The target was a pentapeptide repeat protein from Microseira wollei.

Target sequence: MLNNADLRNAQLDGVKLVIADLSNADLTHASWRKAKLMGAILRDSNLSGADLSYADLSDADLRNAKLVGAKLVGANLSAADLSGADLSGANLEGAELSDAKL

Starting nanobody, numbered sequentially along the chain: QVQLVETGGGLVQPGGSLKLSCAASGSTSGIRIMGWYRQAPGKQRELVATMFYSGGIYSEDSVKGRFTISRDNAKNTVYLQMNSLKPEDTAVYYCNARVHGVEIYDYWGQGTQVTVSS

Folding the sequences together gives this model.
Amino acid sequence: MLNNADLRNAQLDGVKLVIADLSNADLTHASWRKAKLMGAILRDSNLSGADLSYADLSDADLRNAKLVGAKLVGANLSAADLSGADLSGANLEGAELSDAKL
Amino acid sequence: QVQLVETGGGLVQPGGSLKLSCAASGSTSGIRIMGWYRQAPGKQRELVATMFYSGGIYSEDSVKGRFTISRDNAKNTVYLQMNSLKPEDTAVYYCNARVHGVEIYDYWGQGTQVTVSS
């Protein structure tokens, strides 16, 4: 379990954390390029400045997550729950948002 | 409370097939994820396949193309069709249901043994 984890600046490209509990984690400036995060729980986490380009976040729980300035280029956010998330300054170019809750 | 009942394990020859079933009962309305894990002796429990509420699926690379997860129309029973079984697939297979409420709760079945003869 990685809830409440401090993973600031972590290098996590390509990691598999399918359905992992990362709630309330500090993930600022972490690199998650191409990570497999399907169904991951990122509720109340801080992903500000993180690089999630091409990550698979389908079905992820991102309620109230901070994504300020995050890179989500080409990310799969299908069916993700982004209710209450702060996407200020986020780059969503090419992201897949089918059935996502905003 | 969610209760999970697994069936379908057994002894099979290499190349054979089994279909596991996991039925959830109790307070099932909050289940967002159901899936299968396995644990071989002396190994950590590992994710095998998962079914998301949306109908999306994930399977680990070691079983991709051989194992297929599916579910019933009520979304309370998941199945694992296991084809082309190999001795390394021998393990206790556990059903999991994850409930998204105020907190995240994982519920586990008691496990069903799958043995692939060598």

Every structure and every change in binding described here was computed, and none was measured.

## Trial 1: Glu103Pro

We began in the binder's CDR3 with Glu103Pro. The original glutamate only grazed the target's Arg43. By the model's reckoning, the variant was a stronger binder than the starting nanobody, and it became the working design.

The proline made no lasting contact with the target, but its neighbours shifted: binder His100 gained a backbone hydrogen bond to target Arg63, while binder Val102 lost one to Arg43. Proline restricts the backbone, so it may have favored a loop shape better suited to this surface.

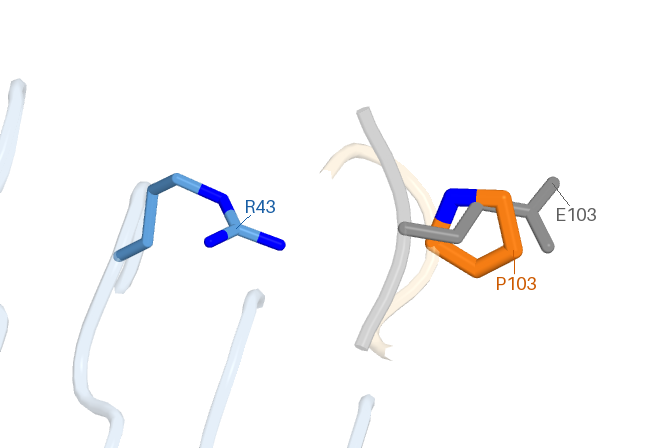
Glu103Pro near target Arg43, with the old side chain in gray, the new one in orange and target residues in blue. In every panel, a dashed line is a polar contact in that particular model; the text counts only contacts that most of the models share.

## Trial 2: Ile104Lys

Next door in CDR3, Ile104Lys replaced a side chain that rested against the target's Asp21 and Ile41. The mutation was expected to lower affinity sharply, and the working design kept its isoleucine.

The lysine found no steady partner, even with an aspartate nearby. Binder His100 and Gly101 also lost their hold on target Ile41, Arg63 and Arg43, although new contacts appeared elsewhere. The hydrophobic contact with Ile41 probably helped anchor the whole loop.

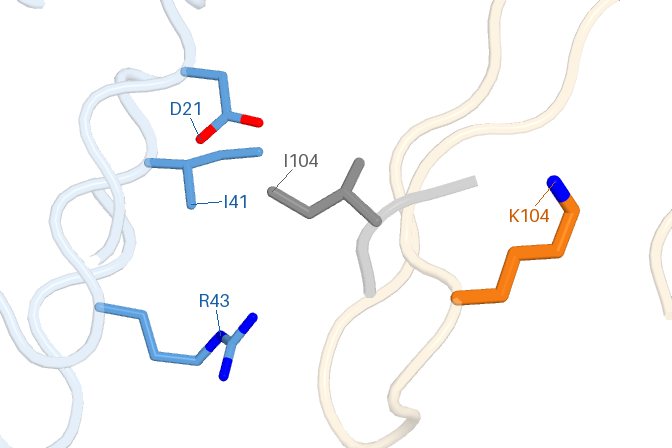
Ile104Lys with target Asp21, Ile41 and Arg43.

## Trial 3: Tyr58Leu

In CDR2, Tyr58Leu removed a ring that lay against the target's Val18 and Met38 and hydrogen-bonded to its Lys16. The predicted outcome was a greatly destabilized complex, so we left the mutation behind.

The variant could not be placed reliably on the target, leaving no new contacts to interpret. Leucine is hydrophobic too, so the site may have needed tyrosine's reach, flat face or hydroxyl.

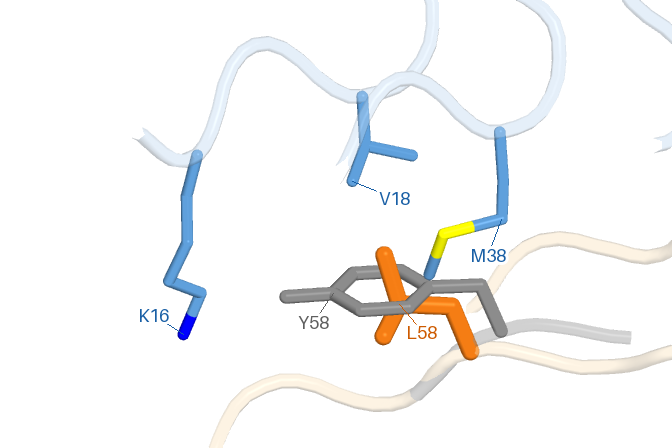
Tyr58Leu with target Lys16, Val18 and Met38.

## Trial 4: Ser54Asp

Ser54Asp changed a CDR2 serine that hydrogen-bonded to the target's Asp59. The computed call was binding much weakened relative to the working design, and the serine stayed.

The new aspartate touched target Ala79, but it also brought a negative charge close to Asp59. Trading a hydrogen-bond donor for a repelling carboxylate was the likely cost.

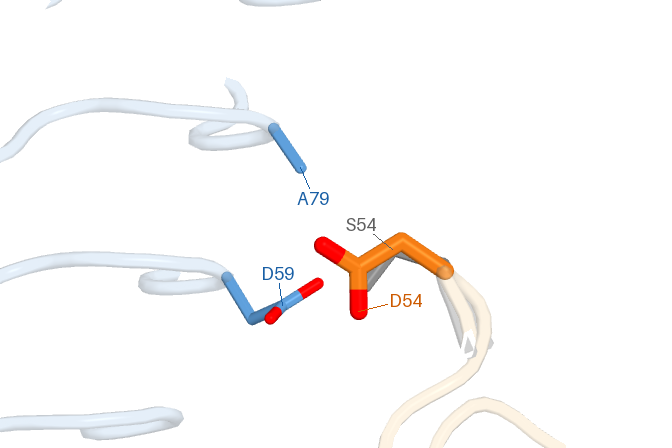
Ser54Asp with target Asp59 and Ala79.

## Trial 5: Ile33Tyr

Ile33Tyr took us to CDR1, where the isoleucine leaned on the target's Ile19. Here is what it did in the model: it lowered affinity. We did not carry it forward.

The tyrosine still contacted Ile19, and binder His100 gained a contact with target Asp61. However, binder Arg32 now sat near another positive charge, target Arg63. The larger ring may have nudged the binder into a less comfortable position.

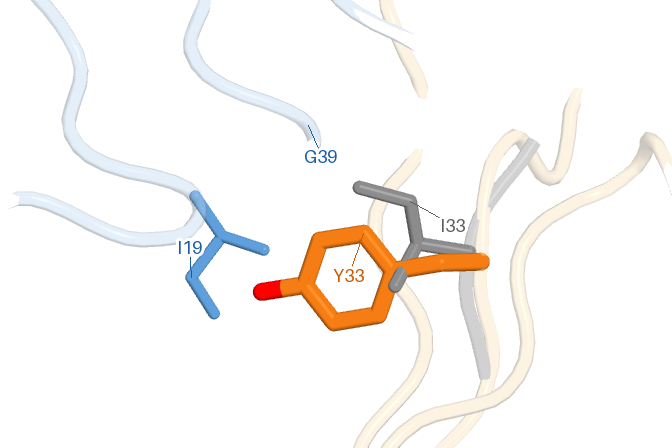
Ile33Tyr with target Ile19 and Gly39.

## Trial 6: Thr50Tyr

Thr50Tyr enlarged a CDR2 residue that just brushed the target's Ile19. By the model's estimate, this variant was a weaker binder than the working design, which kept its threonine.

The tyrosine did settle against Ile19, but Leu47 in the binder's framework lost its own contact there, and binder His100 lost its backbone hydrogen bond to target Arg63. The ring seemed to gain its place by displacing interactions already present.

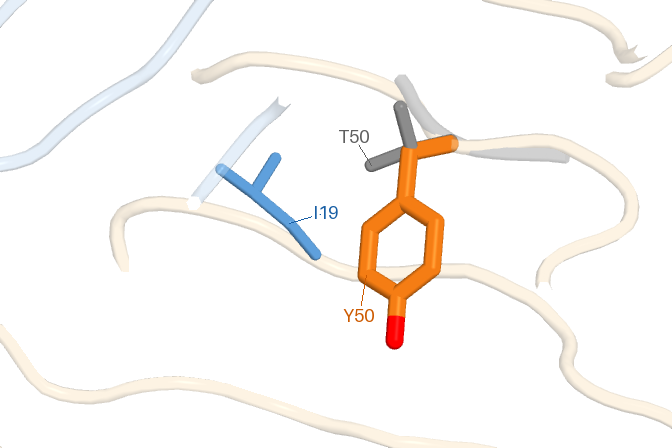
Thr50Tyr with target Ile19.

## Trial 7: His100Leu

Back in CDR3, His100Leu replaced a residue that touched the target's Ile41, hydrogen-bonded to its Asp61 and made a backbone hydrogen bond to its Arg63. The mutation was expected to raise affinity, and it joined Pro103 in the working design.

Leucine gave up the bond to target Asp61, kept the Ile41 and Arg63 contacts, and added a backbone hydrogen bond to Arg43. A compact, nonpolar side chain plausibly suited Ile41 better, while letting the backbone do the polar work.

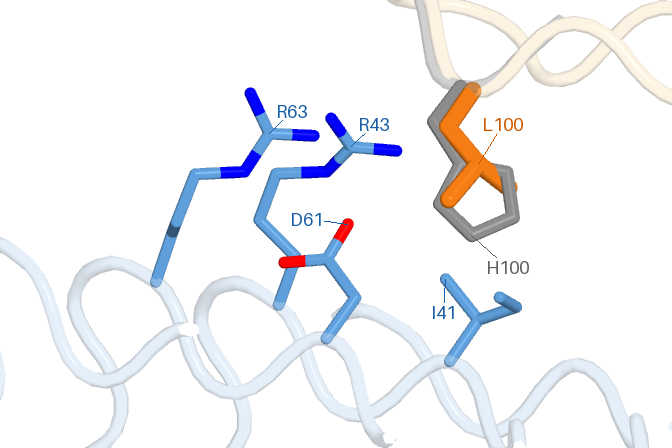
His100Leu with target Ile41, Arg43, Asp61 and Arg63.

## Trial 8: Tyr58Gly

Tyr58Gly removed the entire CDR2 side chain that covered the target's Val18 and Met38. The modelled outcome was a severely destabilized complex, and the working design stood.

As with leucine, no trustworthy bound arrangement emerged. Glycine offers nothing to cover a hydrophobic patch and also loosens the backbone, and either effect could have contributed.

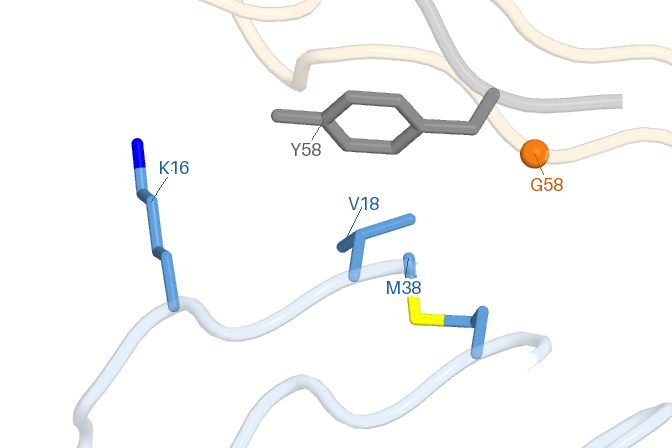
Tyr58Gly with target Lys16, Val18 and Met38.

## Trial 9: Leu100Tyr

Leu100Tyr revisited the CDR3 leucine, which touched the target's Ile41 and made backbone hydrogen bonds to its Arg43 and Arg63. The predicted call was binding weakened relative to the working design, so leucine remained.

Tyrosine contacted target Ile41 and Asp61 and hydrogen-bonded to the backbone of Gly39. But the bonds to both arginines disappeared, and binder Ile104 lost touch with target Asp21. Leucine had now outperformed both histidine and tyrosine, suggesting that a ring here made it harder for the loop to seat itself.

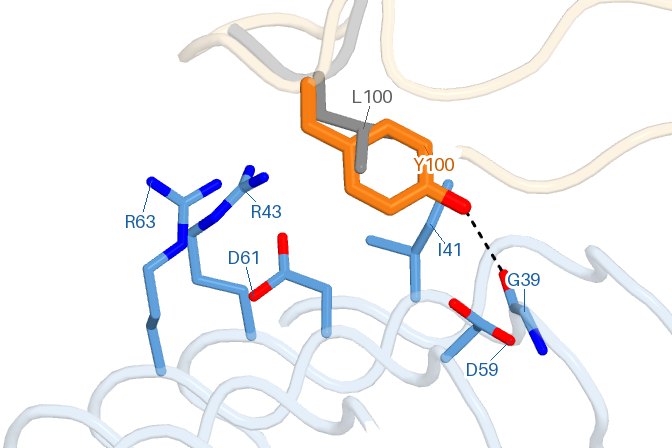
Leu100Tyr with target Gly39, Ile41, Arg43, Asp59, Asp61 and Arg63.

## Trial 10: Tyr58Asn

Tyr58Asn put a small polar amide in place of the CDR2 ring lying against the target's Val18 and Met38. In the prediction, it cut affinity steeply, and we set it aside.

Asparagine reached Met38 but not Val18. In the binder's framework, Glu60 lost its salt bridge to target Lys16, and Lys64 came close to the like-charged target Lys36. Together with leucine and glycine, this suggested that a large aromatic side chain was needed to span the patch.

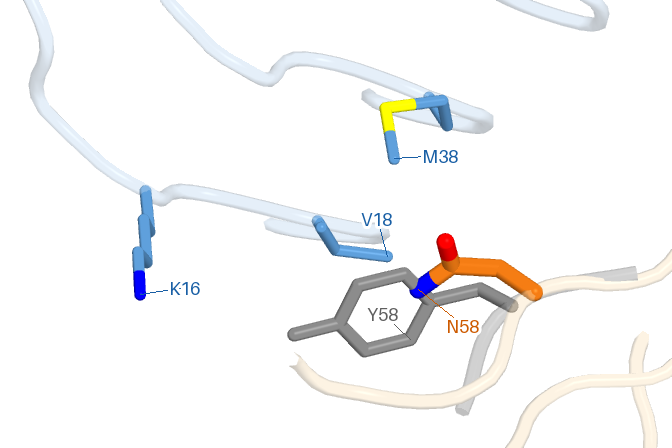
Tyr58Asn with target Lys16, Val18 and Met38.

## Trial 11: Arg98Asn

Arg98Asn shortened a CDR3 residue that hydrogen-bonded to the backbone of the target's Ile19. As modelled, the variant was a far weaker binder than the working design, and the arginine was retained.

Asparagine made no persistent contact with the target. Binder Tyr37 picked up a contact with Ile19, while binder Ile104 lost one with target Asp21. Asparagine can donate hydrogen bonds, but it was probably too short to deliver one here.

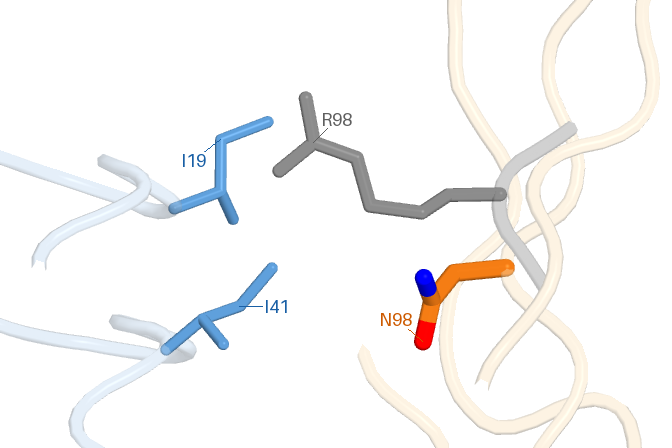
Arg98Asn with target Ile19 and Ile41.

## Trial 12: Gly101Glu

Gly101Glu added a side chain to a CDR3 residue that made a backbone hydrogen bond to the target's Arg43. The mutation was expected to leave affinity about intact, and the working design kept glycine.

The glutamate preserved that backbone bond but formed no salt bridge with the arginine, and binder Leu100 lost its own bond to Arg43. The position apparently worked through its backbone, so an opposite charge nearby brought no clear benefit.

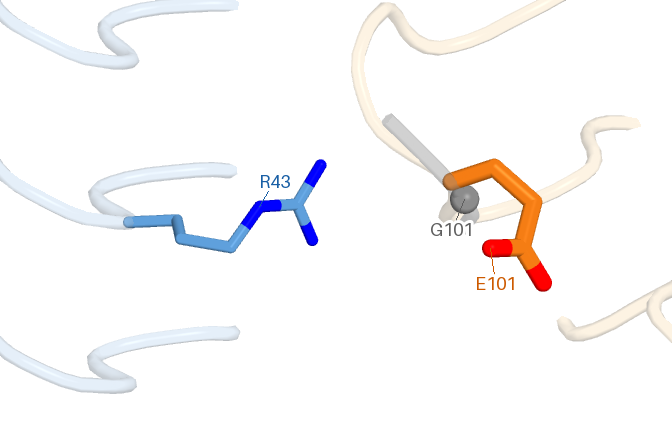
Gly101Glu with target Arg43.

## Trial 13: Gly56His

In CDR2, Gly56His replaced a glycine that had only fleeting contact with the target's Asp59. The computed outcome was a more stable complex, and His56 entered the working design alongside Leu100 and Pro103.

The histidine hydrogen-bonded to Asp59 and nestled against both that residue and target Ser78. It seemed to fill unused space with a group able to donate a hydrogen bond to the carboxylate, extending the interface without disturbing it.

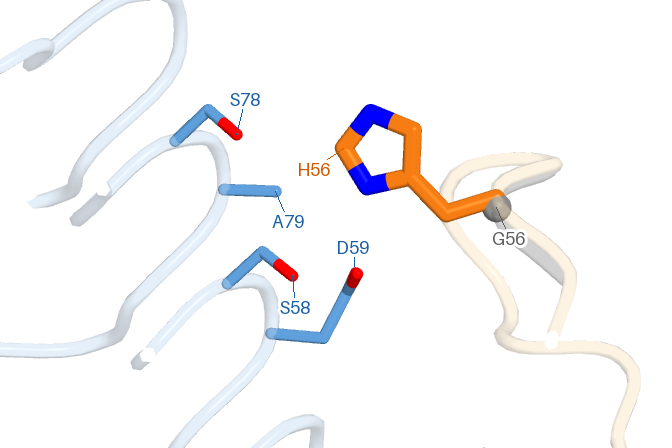
Gly56His with target Ser58, Asp59, Ser78 and Ala79.

## Trial 14: Phe52Leu

Phe52Leu altered a CDR2 ring that spread across the target's Ile19, Met38, Gly39 and Asp59. The model's call was binding greatly weakened relative to the working design, so phenylalanine stayed.

Leucine kept the other contacts but no longer reached Ile19, and binder His56 lost its interactions with target Asp59 and Ser78. The broad ring probably both covered hydrophobic surface and held the rest of CDR2 in position.

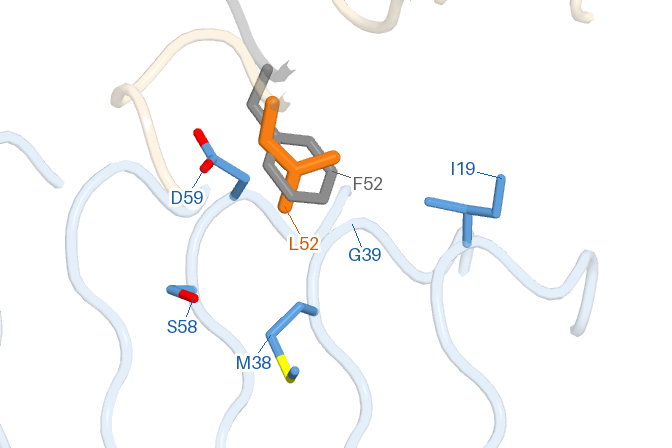
Phe52Leu with target Ile19, Met38, Gly39, Ser58 and Asp59.

## Trial 15: Phe52Asn

Phe52Asn put a polar side chain at the same CDR2 position, where the ring met the target's Ile19, Met38, Gly39 and Asp59. Its predicted effect was a large drop in affinity, and it was not adopted.

The binder's placement was too uncertain for us to read any contacts. Asparagine lacks both the size and the nonpolar face of phenylalanine, which would be consistent with the result for leucine.

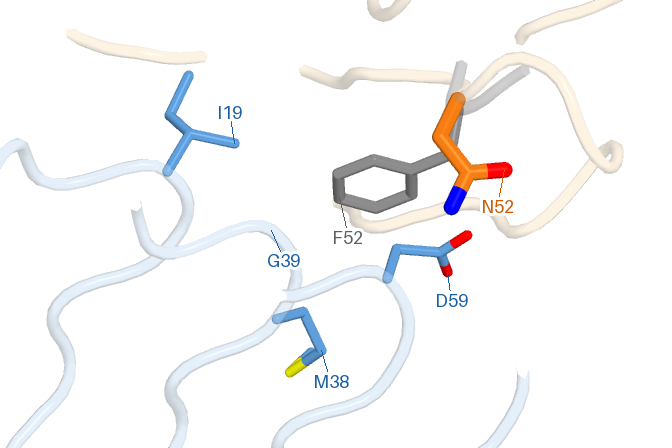
Phe52Asn, laid onto the earlier design's pose, with target Ile19, Met38, Gly39 and Asp59.

## Trial 16: Ile33Thr

Ile33Thr made the CDR1 residue touching the target's Ile19 smaller and more polar. By the model's reckoning, the variant bound more weakly than the working design, and isoleucine was kept.

Threonine had no steady contact with the target. Meanwhile target Lys16 gained a hydrogen bond from binder Tyr58 and lost its salt bridge with binder Asp61. Since the bulkier tyrosine had also fallen short, this position appeared to prefer a medium-sized hydrophobic side chain.

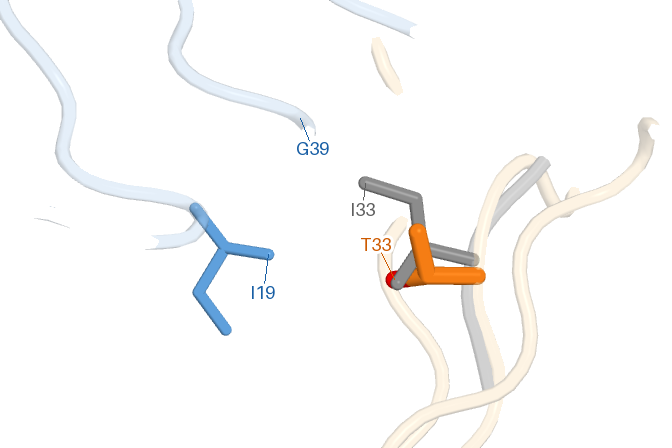
Ile33Thr with target Ile19 and Gly39.

## Trial 17: Phe52His

Phe52His swapped the CDR2 ring covering the target's Ile19, Met38, Gly39 and Asp59 for a smaller, polar one. It was expected to lower affinity substantially, and the working design was left unchanged.

Histidine held on to Met38 and Asp59 but missed Ile19 and Gly39. Binder Thr50 now touched Ile19, while binder Tyr58 slipped off Met38. Neither a ring alone, as in histidine, nor hydrophobicity alone, as in leucine, seemed sufficient. Phenylalanine supplied both.

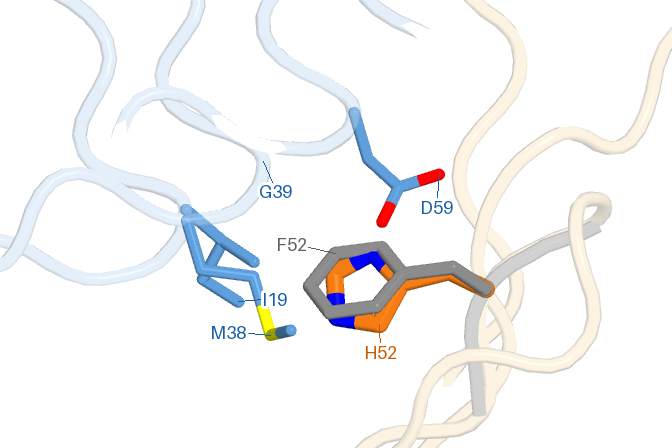
Phe52His with target Ile19, Met38, Gly39 and Asp59.

## What the predictions favored

The best design overall carried Gly56His/His100Leu/Glu103Pro. It was predicted to bind far better than the starting nanobody, with a confidently modelled interface.

Final sequence: QVQLVETGGGLVQPGGSLKLSCAASGSTSGIRIMGWYRQAPGKQRELVATMFYSGHIYSEDSVKGRFTISRDNAKNTVYLQMNSLKPEDTAVYYCNARVLGVPIYDYWGQGTQVTVSS

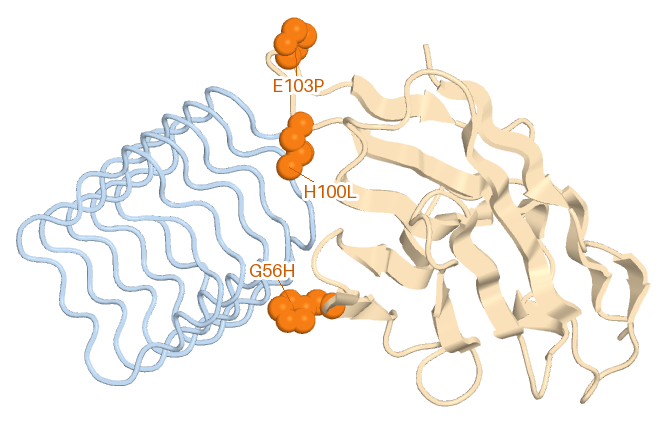
The whole final complex, with the target in pale blue, the binder in pale orange and the side chains that differ from the start as orange spheres.

The predictions favored a binder that covered the target's hydrophobic loop residues Val18, Ile19 and Met38. Binder Phe52 and Tyr58 carried this region, and both appeared to need a large aromatic ring, since every replacement tried was very costly. Medium-sized aliphatic side chains, Ile33 and Leu47, completed the cover, while the long Arg98 reached the backbone of Ile19.

Around target Asp59, the models preferred hydrogen-bond donors, Ser54 and His56. At target Ile41 they preferred the aliphatic Leu100 and Ile104, in a loop containing Pro103, with the backbones of Leu100 and Gly101 bonding to target Arg63 and Arg43. The binder's framework residues Glu60 and Asp61 formed salt bridges with target Lys16, though neither was mutated to test its worth.

The changes to avoid, by these predictions, were shrinking binder position 52, 58 or 98, placing a negative charge beside target Asp59, and putting lysine at 104 or threonine at 33. Tyrosine at 33, 50 or 100 was also disfavored: each made contact with the target, but seemed to disturb the fit of its neighbours.